A helical phenylalanine, met by a cluster of hydrophobic binder side chains, marks the site on this target, a CdiI immunity protein domain-containing protein from Catenulispora sp. The binder is a nanobody of 123 residues. All structures and binding effects described here are computed, and none has been measured.

Target sequence: MNDTLSKFIGLYLRYELADDYIGNDRTAKAFDDANDGALKAGFEHLLATRELTREAYLELTDVEFPTEDALYEYLQAAYSYMYEGSGTWPALPADI

Starting nanobody: QVQLVETGGGLVQAGGSLRLSCVASGGTFEIFEAGWFRQAPGKERDFVAGILIIFDYAYYQDSVKGRFTISRDNAKNTVYLQMNSLKPEDTAVYYCKANIVDDSGSSSGGGVWGRGTLVTVSS

Co-folded model of the target and the binder:
Amino acid sequence: MNDTLSKFIGLYLRYELADDYIGNDRTAKAFDDANDGALKAGFEHLLATRELTREAYLELTDVEFPTEDALYEYLQAAYSYMYEGSGTWPALPADI
Amino acid sequence: QVQLVETGGGLVQAGGSLRLSCVASGGTFEIFEAGWFRQAPGKERDFVAGILIIFDYAYYQDSVKGRFTISRDNAKNTVYLQMNSLKPEDTAVYYCKANIVDDSGSSSGGGVWGRGTLVTVSS
Repeated sequence: MNDTLSKFIGLYLRYELADDYIGNDRTAKAFDDANDGALKAGFEHLLATRELTREAYLELTDVEFPTEDALYEYLQAAYSYMYEGSGTWPALPADI
Repeated sequence: QVQLVETGGGLVQAGGSLRLSCVASGGTFEIFEAGWFRQAPGKERDFVAGILIIFDYAYYQDSVKGRFTISRDNAKNTVYLQMNSLKPEDTAVYYCKANIVDDSGSSSGGGVWGRGTLVTVSS
């Protein structure tokens, strides 16, 4: 997983900020403009490979998904919102 | 608790300049991104300018590019918005937002908003 994507996940998708992304839709563009498209490319690679486990994601974000499929559905929805102009920003999973 | 306080608003004629300041205080923290938003009467709050502090990278709404400059002073925990060539359309309450991480742990932080400062551009 590239450094730009890792920073984005650890800063913006962590529990305290993930639901606040709505209204901050320029952040992904700014990340890519500052880093030659590395955020978009990192997301595309991650979605294709699923190399980030639920456990590693929890360590970065304090967010626990019930399954690997739930994690990658969340990440796909975030990508679609940011880069495809579609859907709504995904909600964090319900508390356990 | 981290608080943001905006200053520097006021009344100015079209073509004039203002400099807004946003001072963050309250505990131990680092700002990793900050921005300015504005809300005109009867309108939704709208993005103006942002800075990704981790990359020292500024970005702007198209309507203010070339006229407004966002900057920061890390030693003072302060973010600035220099507003030049002001137009009546820039009249709004200007809000500062900061996304922070505190030093107590990686699970801490969040978005913090200031209370706003009024900018009125006449003519």

Residues are numbered sequentially along each chain, not by an antibody scheme. At the start, the nanobody's CDR2 residues L52, I54, F55, Y57 and Y59 cover a largely helical patch around that phenylalanine, the target's F31. In CDR1, F32 and E33 meet the target's Y12 and nearby residues, while framework F47 rests on the target's R26. Every substitution is in the nanobody, and each candidate is made from, and compared with, the best design so far.

## Candidate 1: positions 59 and 107

What does Y59S/S107R do? Predicted affinity decreases. In CDR2, Y59 lies against the target's R26 and A30, but serine keeps only R26. In CDR3, S107 merely brushes the target's E16, whereas arginine meets Y15 and L92 and forms a salt bridge with D19. The nanobody also shifts, and its E33 loses hydrogen bonds to the target's Y12 and T27. The new contacts apparently fail to repay the losses.

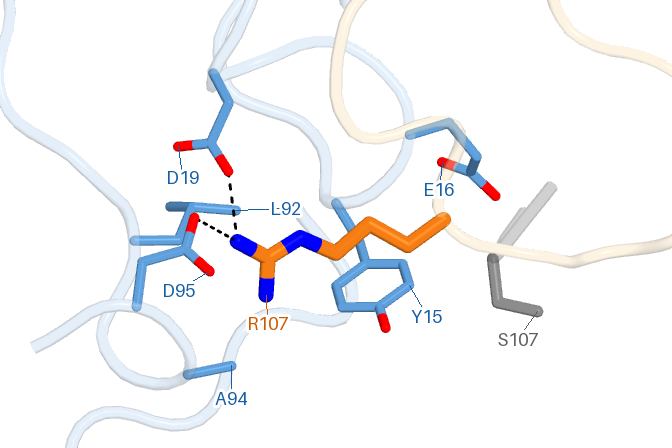
S107R near the target's Y15, D19 and L92, with the old binder laid onto the new pose; the old side chain is gray, the new one orange and the target's residues blue. Only one of the repeated predictions is pictured each time, with dashes for its possible hydrogen bonds; some don't hold up in repeat predictions, and the text doesn't count them.

## Candidate 2: positions 59 and 101

How does Y59V/V101Q fare? Computed binding goes down sharply, and no reliable pose emerges. Valine has less reach than the tyrosine that spans the target's R26 and A30. Glutamine puts a polar group in CDR3 where V101 grazes the target's R14. Either change could be responsible.

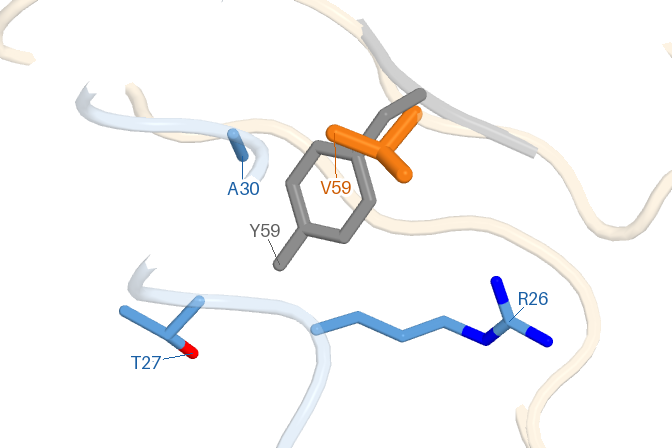
Y59V beside the target's R26, T27 and A30, overlaid on the earlier design's pose.

## Candidate 3: positions 32 and 52

What follows from F32V/L52Y? The pair is predicted to impair binding severely, leaving the nanobody's placement uncertain. F32 ordinarily nestles against the target's L11, Y12 and L17, and L52 against A30 and F31. Shrinking the first may leave a gap, while enlarging the second may crowd the helix.

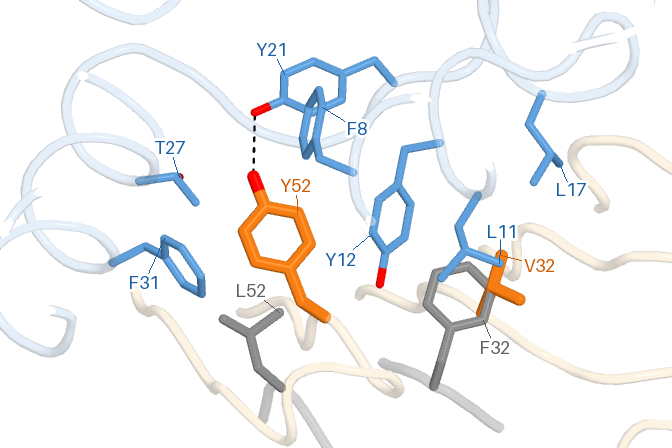
F32V/L52Y with the target's L11, Y12, L17 and F31.

## Candidate 4: position 33

What happens with E33P? Predicted affinity decreases greatly, and the complex has no dependable model. E33 lies against the target's Y12 and hydrogen-bonds to Y12 and T27. Proline cannot make those side-chain bonds and also constrains the backbone, so the cost may come from lost contacts, a distorted CDR1, or both.

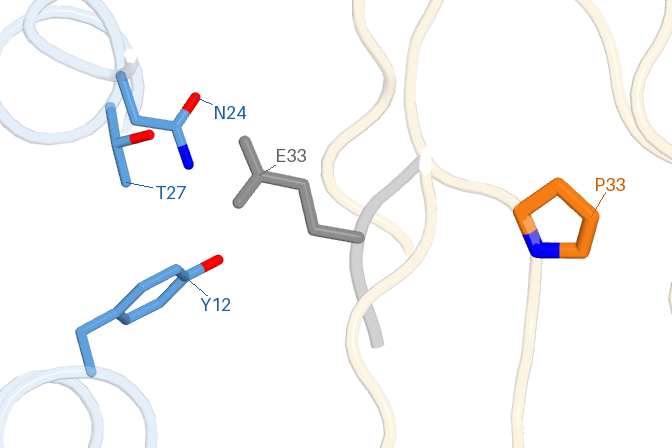
E33P near the target's Y12, N24 and T27, overlaid on the earlier design's pose.

## Candidate 5: positions 57 and 106

Where does Y57F/S106I lead? Computed binding goes far down, with no trustworthy pose. Y57 covers the target's A30, D33 and A34, and phenylalanine removes only its hydroxyl. S106, in CDR3, has no lasting contact with the target. The known contacts do not explain so large an effect.

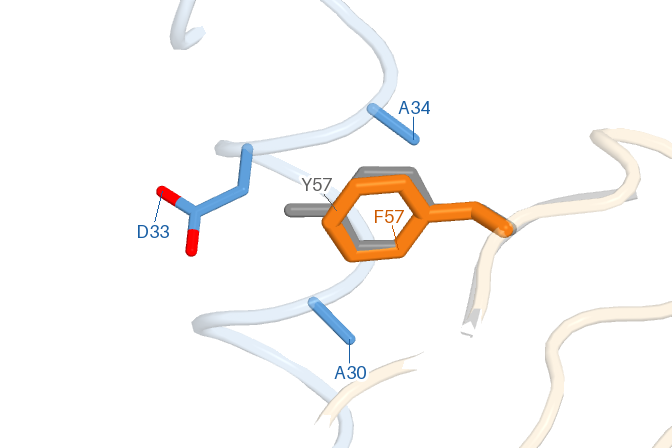
Y57F beside the target's A30, D33 and A34, overlaid on the earlier design's pose.

## Candidate 6: positions 52 and 110

What is the effect of L52G/G110N? A large decrease in affinity is predicted, and the binding mode is unresolved. Glycine removes the side chain that meets the target's A30 and F31. Asparagine adds polar bulk where G110 of CDR3 skims the target's L17. Both changes plausibly suit these nonpolar surfaces poorly.

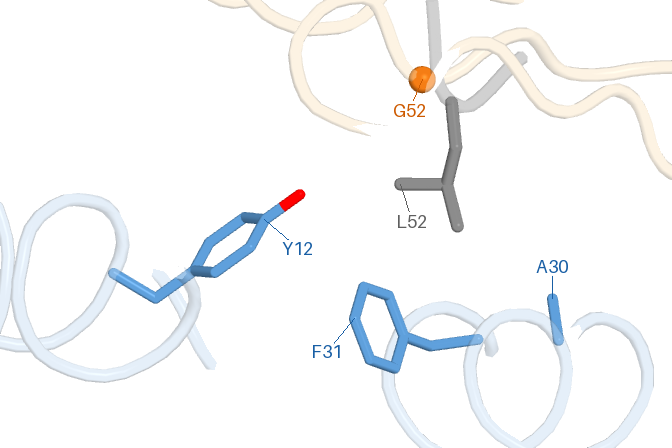
L52G with the target's Y12, A30 and F31.

## Candidate 7: position 55

What comes of F55L? It is predicted to impair binding greatly, and no convincing pose remains. F55 spreads across the target's K7, F31, A34 and N35. Leucine is still hydrophobic, so the result suggests that the size and flat shape of the ring matter here.

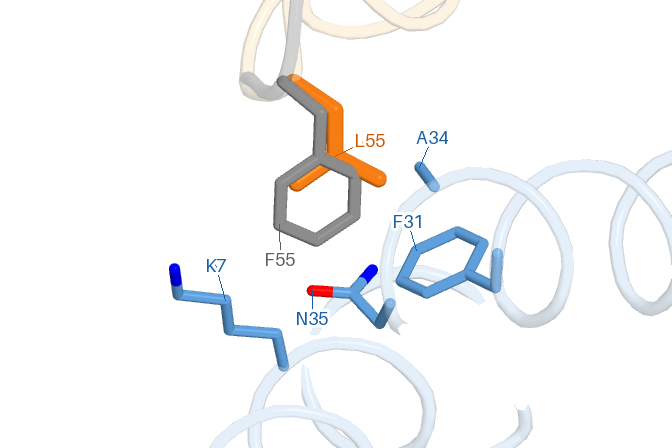
F55L among the target's K7, F31, A34 and N35.

## Candidate 8: positions 108 to 110

How does S108L/G109V/G110A change things? Predicted affinity increases greatly, and this becomes the best design so far. The original CDR3 residues only skim the target's E16 and L17. Now V109 presses against the target's R14 and L17, while L108 lightly touches R14 and E16, and A110 still grazes L17. The nanobody's N99 also gains contact with L17 as F32 loses it.

Added nonpolar contact may help, as may a less flexible loop with fewer glycines. V109 has the clearest new contacts, but no substitution can be credited alone.

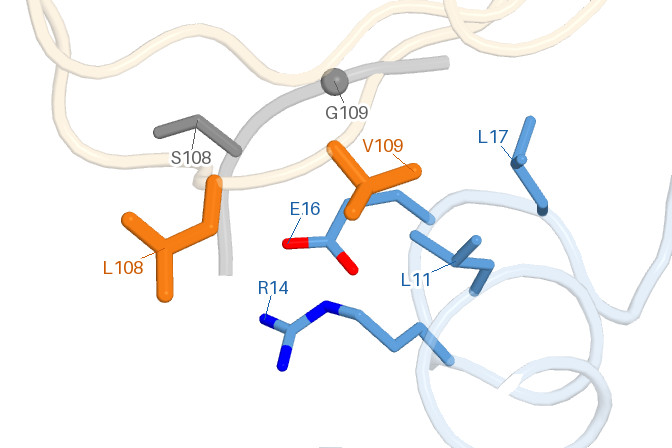
S108L and G109V near the target's L11, R14, E16 and L17.

## Candidate 9: position 52

What does L52E bring? Computed binding goes down steeply, and the nanobody cannot be placed reliably. Leucine offers a nonpolar surface to the target's A30 and F31. Glutamate would bring a charge into that setting, probably giving up water without finding a compensating partner.

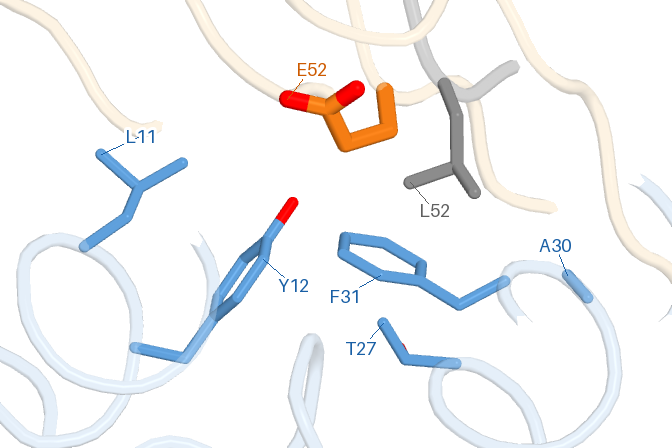
L52E near the target's Y12, T27, A30 and F31.

## Candidate 10: position 111

How does G111A fare? It is predicted to improve binding and is carried forward. G111 grazes the target's L17, and alanine lightly touches D20 as well. Elsewhere in CDR3, the nanobody's K97 gains a salt bridge with D20. Since the methyl group makes little contact itself, it may act by settling the loop in a shape that allows this charge pair.

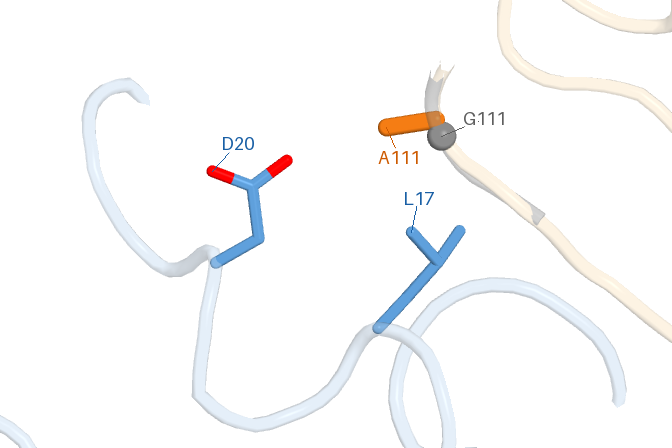
G111A beside the target's L17 and D20.

## Candidate 11: position 59

What follows from Y59G? Predicted affinity decreases sharply, with no well-defined complex. Glycine strips away the ring that rests on the target's helix at R26 and A30, and it may loosen the nanobody's backbone too. This single substitution suggests that the tyrosine also had a part in the losses of candidates 1 and 2.

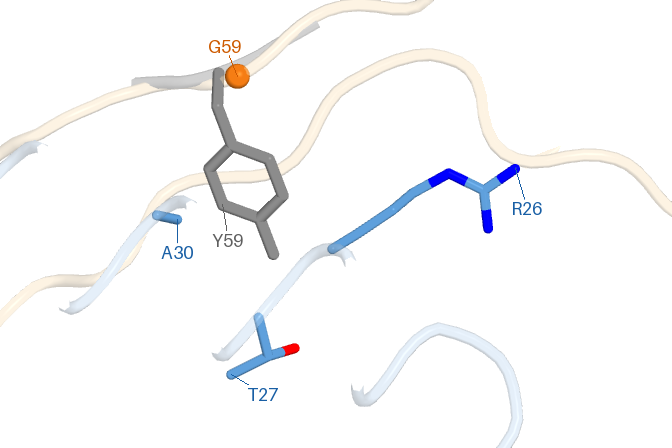
Y59G near the target's R26, T27 and A30, overlaid on the earlier design's pose.

## Candidate 12: positions 32 and 55

What happens with F32W/F55W? Computed binding goes down a long way. W55 meets the same target residues as F55, namely K7, F31, A34 and N35. W32 keeps the target's L11 but trades Y12 for L17, and the nanobody's F37 picks up the target's I22. Losing Y12 or straining to fit larger rings may be costly, though these modest contact changes do not account for the size of the drop.

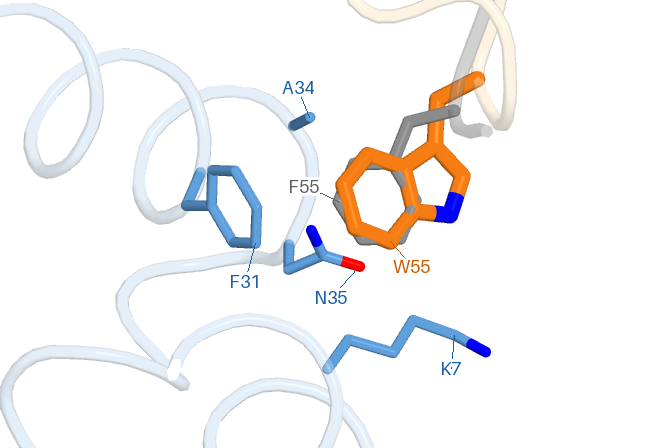
F55W among the target's K7, F31, A34 and N35.

## Candidate 13: positions 55 and 97

Where does F55N/K97Y lead? The pair is predicted to impair binding heavily, and no credible pose results. Asparagine replaces the ring on the target's F31 and its neighbours with a small polar group. Tyrosine lacks the charge that lets K97 pair with the target's D20. Either loss could be enough.

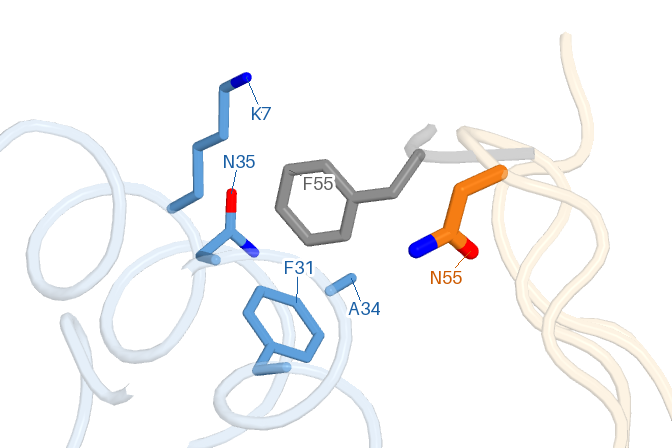
F55N with the target's K7, F31, A34 and N35.

## Candidate 14: positions 33 and 57

What is the effect of E33W/Y57I? Predicted affinity decreases greatly, and the arrangement of the chains is uncertain. Bulky tryptophan displaces the glutamate that hydrogen-bonds to the target's Y12. Isoleucine may cover the target's A30, D33 and A34 less well than tyrosine does. Their separate effects are unknown.

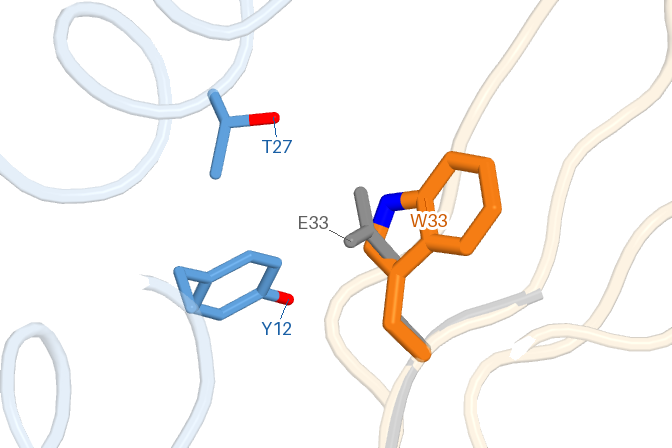
E33W beside the target's Y12 and T27, overlaid on the earlier design's pose.

## Candidate 15: positions 57, 59 and 107

What comes of Y57R/Y59F/S107L? Computed binding goes down sharply, without a dependable pose. Both tyrosines along the target's helix change, one to a flexible cation and the other to a ring without a hydroxyl. Leucine replaces a serine that just brushes the target's E16. Arginine might in principle pair with the target's D33, but no benefit shows in this combination.

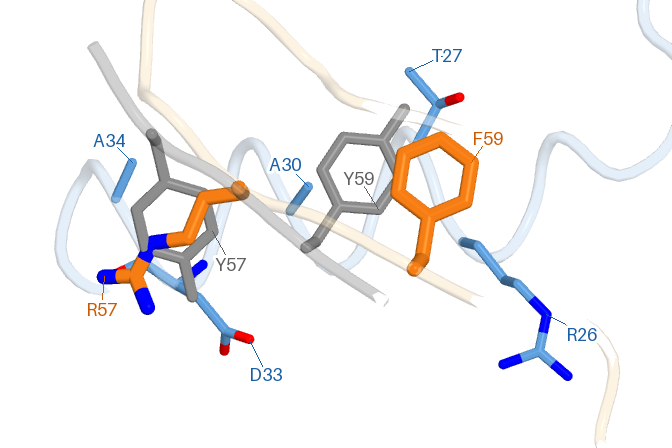
Y57R and Y59F along the target's R26, A30, D33 and A34.

## Candidate 16: positions 33 and 99

How does E33Y/N99E change things? Predicted affinity increases, making this the best design so far. E33 lay against the target's Y12 and hydrogen-bonded to it, whereas Y33 touches it only lightly. In CDR3, N99 rested on the target's L17, but E99 now contacts Y12 and supplies the hydrogen bond.

The glutamate's role seems to pass from one loop to another, despite E99 sitting near the like charge of the target's D20. The gain belongs to the pair, since neither substitution is tested alone.

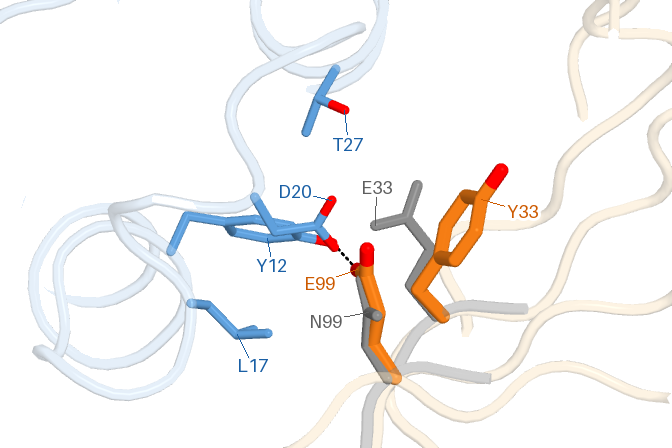
E33Y/N99E around the target's Y12, L17, D20 and T27.

## Candidate 17: position 97

What does K97Y do by itself? It is predicted to impair binding greatly. The salt bridge with the target's D20 disappears, tyrosine finds no stable contact, and the nanobody shifts. Its E99 is no longer close to D20, yet any relief from repulsion is insufficient. The lysine probably helps hold CDR3 in place.

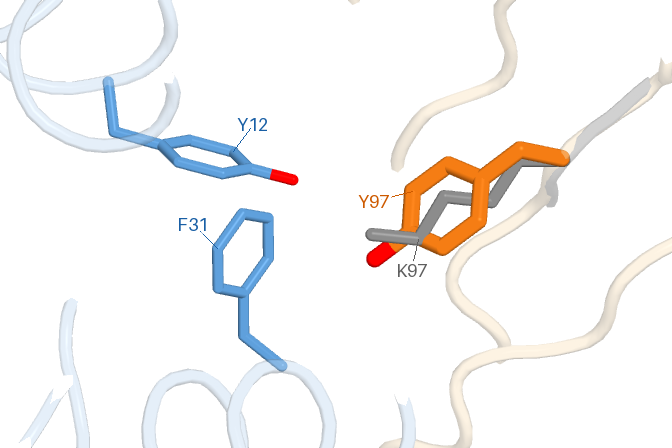
K97Y with the target's Y12 and F31, the old binder laid onto the new pose.

## Candidate 18: position 52

What does L52I bring? Predicted affinity is essentially unchanged, and leucine stays. Isoleucine meets the target's A30 and F31 just as leucine does. Set beside the glycine, tyrosine and glutamate candidates, this suggests a place for a medium-sized aliphatic side chain, with some freedom in its branching.

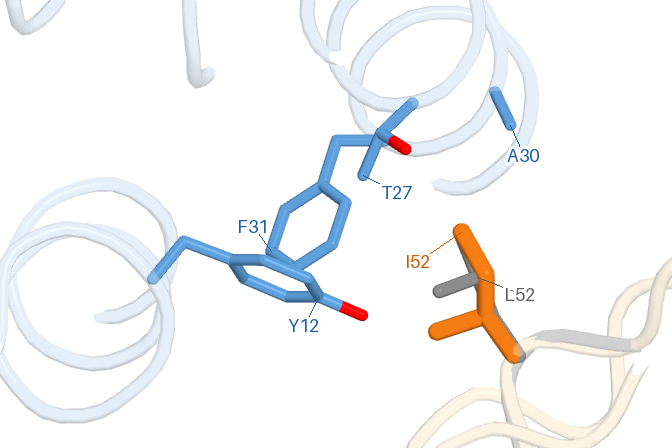
L52I near the target's Y12, T27, A30 and F31.

## The resulting design

The best design overall is candidate 16, which carries E33Y/N99E/S108L/G109V/G110A/G111A. Its predicted affinity is far higher than that of the starting nanobody, and its interface is modelled with confidence.

Final nanobody: QVQLVETGGGLVQAGGSLRLSCVASGGTFEIFYAGWFRQAPGKERDFVAGILIIFDYAYYQDSVKGRFTISRDNAKNTVYLQMNSLKPEDTAVYYCKAEIVDDSGSSLVAAVWGRGTLVTVSS

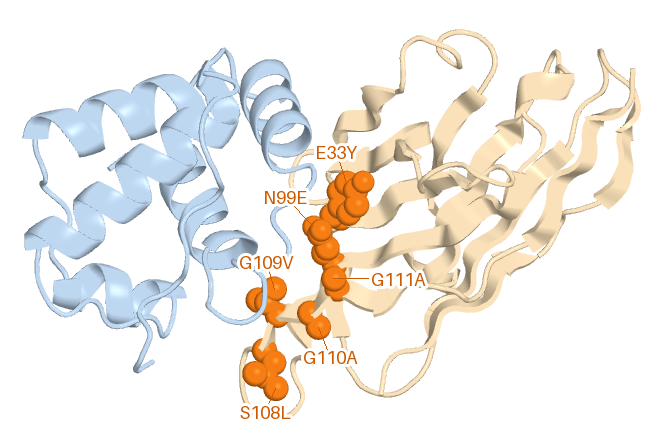
The final complex, with the target pale blue, the binder pale orange and the side chains that differ from the start as orange spheres.

## What this target wants

On the helical patch around the target's A30, F31 and A34, the predictions favor the original CDR2: leucine or isoleucine at 52, phenylalanine at 55 and tyrosine at 59. Y57 is also worth keeping, although it changes only alongside other positions. The same caveat applies to the nanobody's F32, which meets the target's L11 and Y12. Its I54 and F47 contact the target's F31 and R26 respectively, but are never varied.

In CDR3, the predictions favor lysine at 97 to pair with the target's D20, and glutamate at 99, together with Y33 in CDR1, to hydrogen-bond to the target's Y12. They also favor leucine, valine, alanine and alanine at 108 to 111 over the original serine and glycines. V109 then lies against the target's R14 and L17, and the nanobody's S107 makes a backbone hydrogen bond to R14.

The clearest things to avoid, on these predictions, are a negative charge at 52, proline at 33, leucine at 55, glycine at 59 and loss of the lysine at 97. Larger rings at 32 and 55 together also fare poorly, so hydrophobic bulk appears useful only where its shape fits.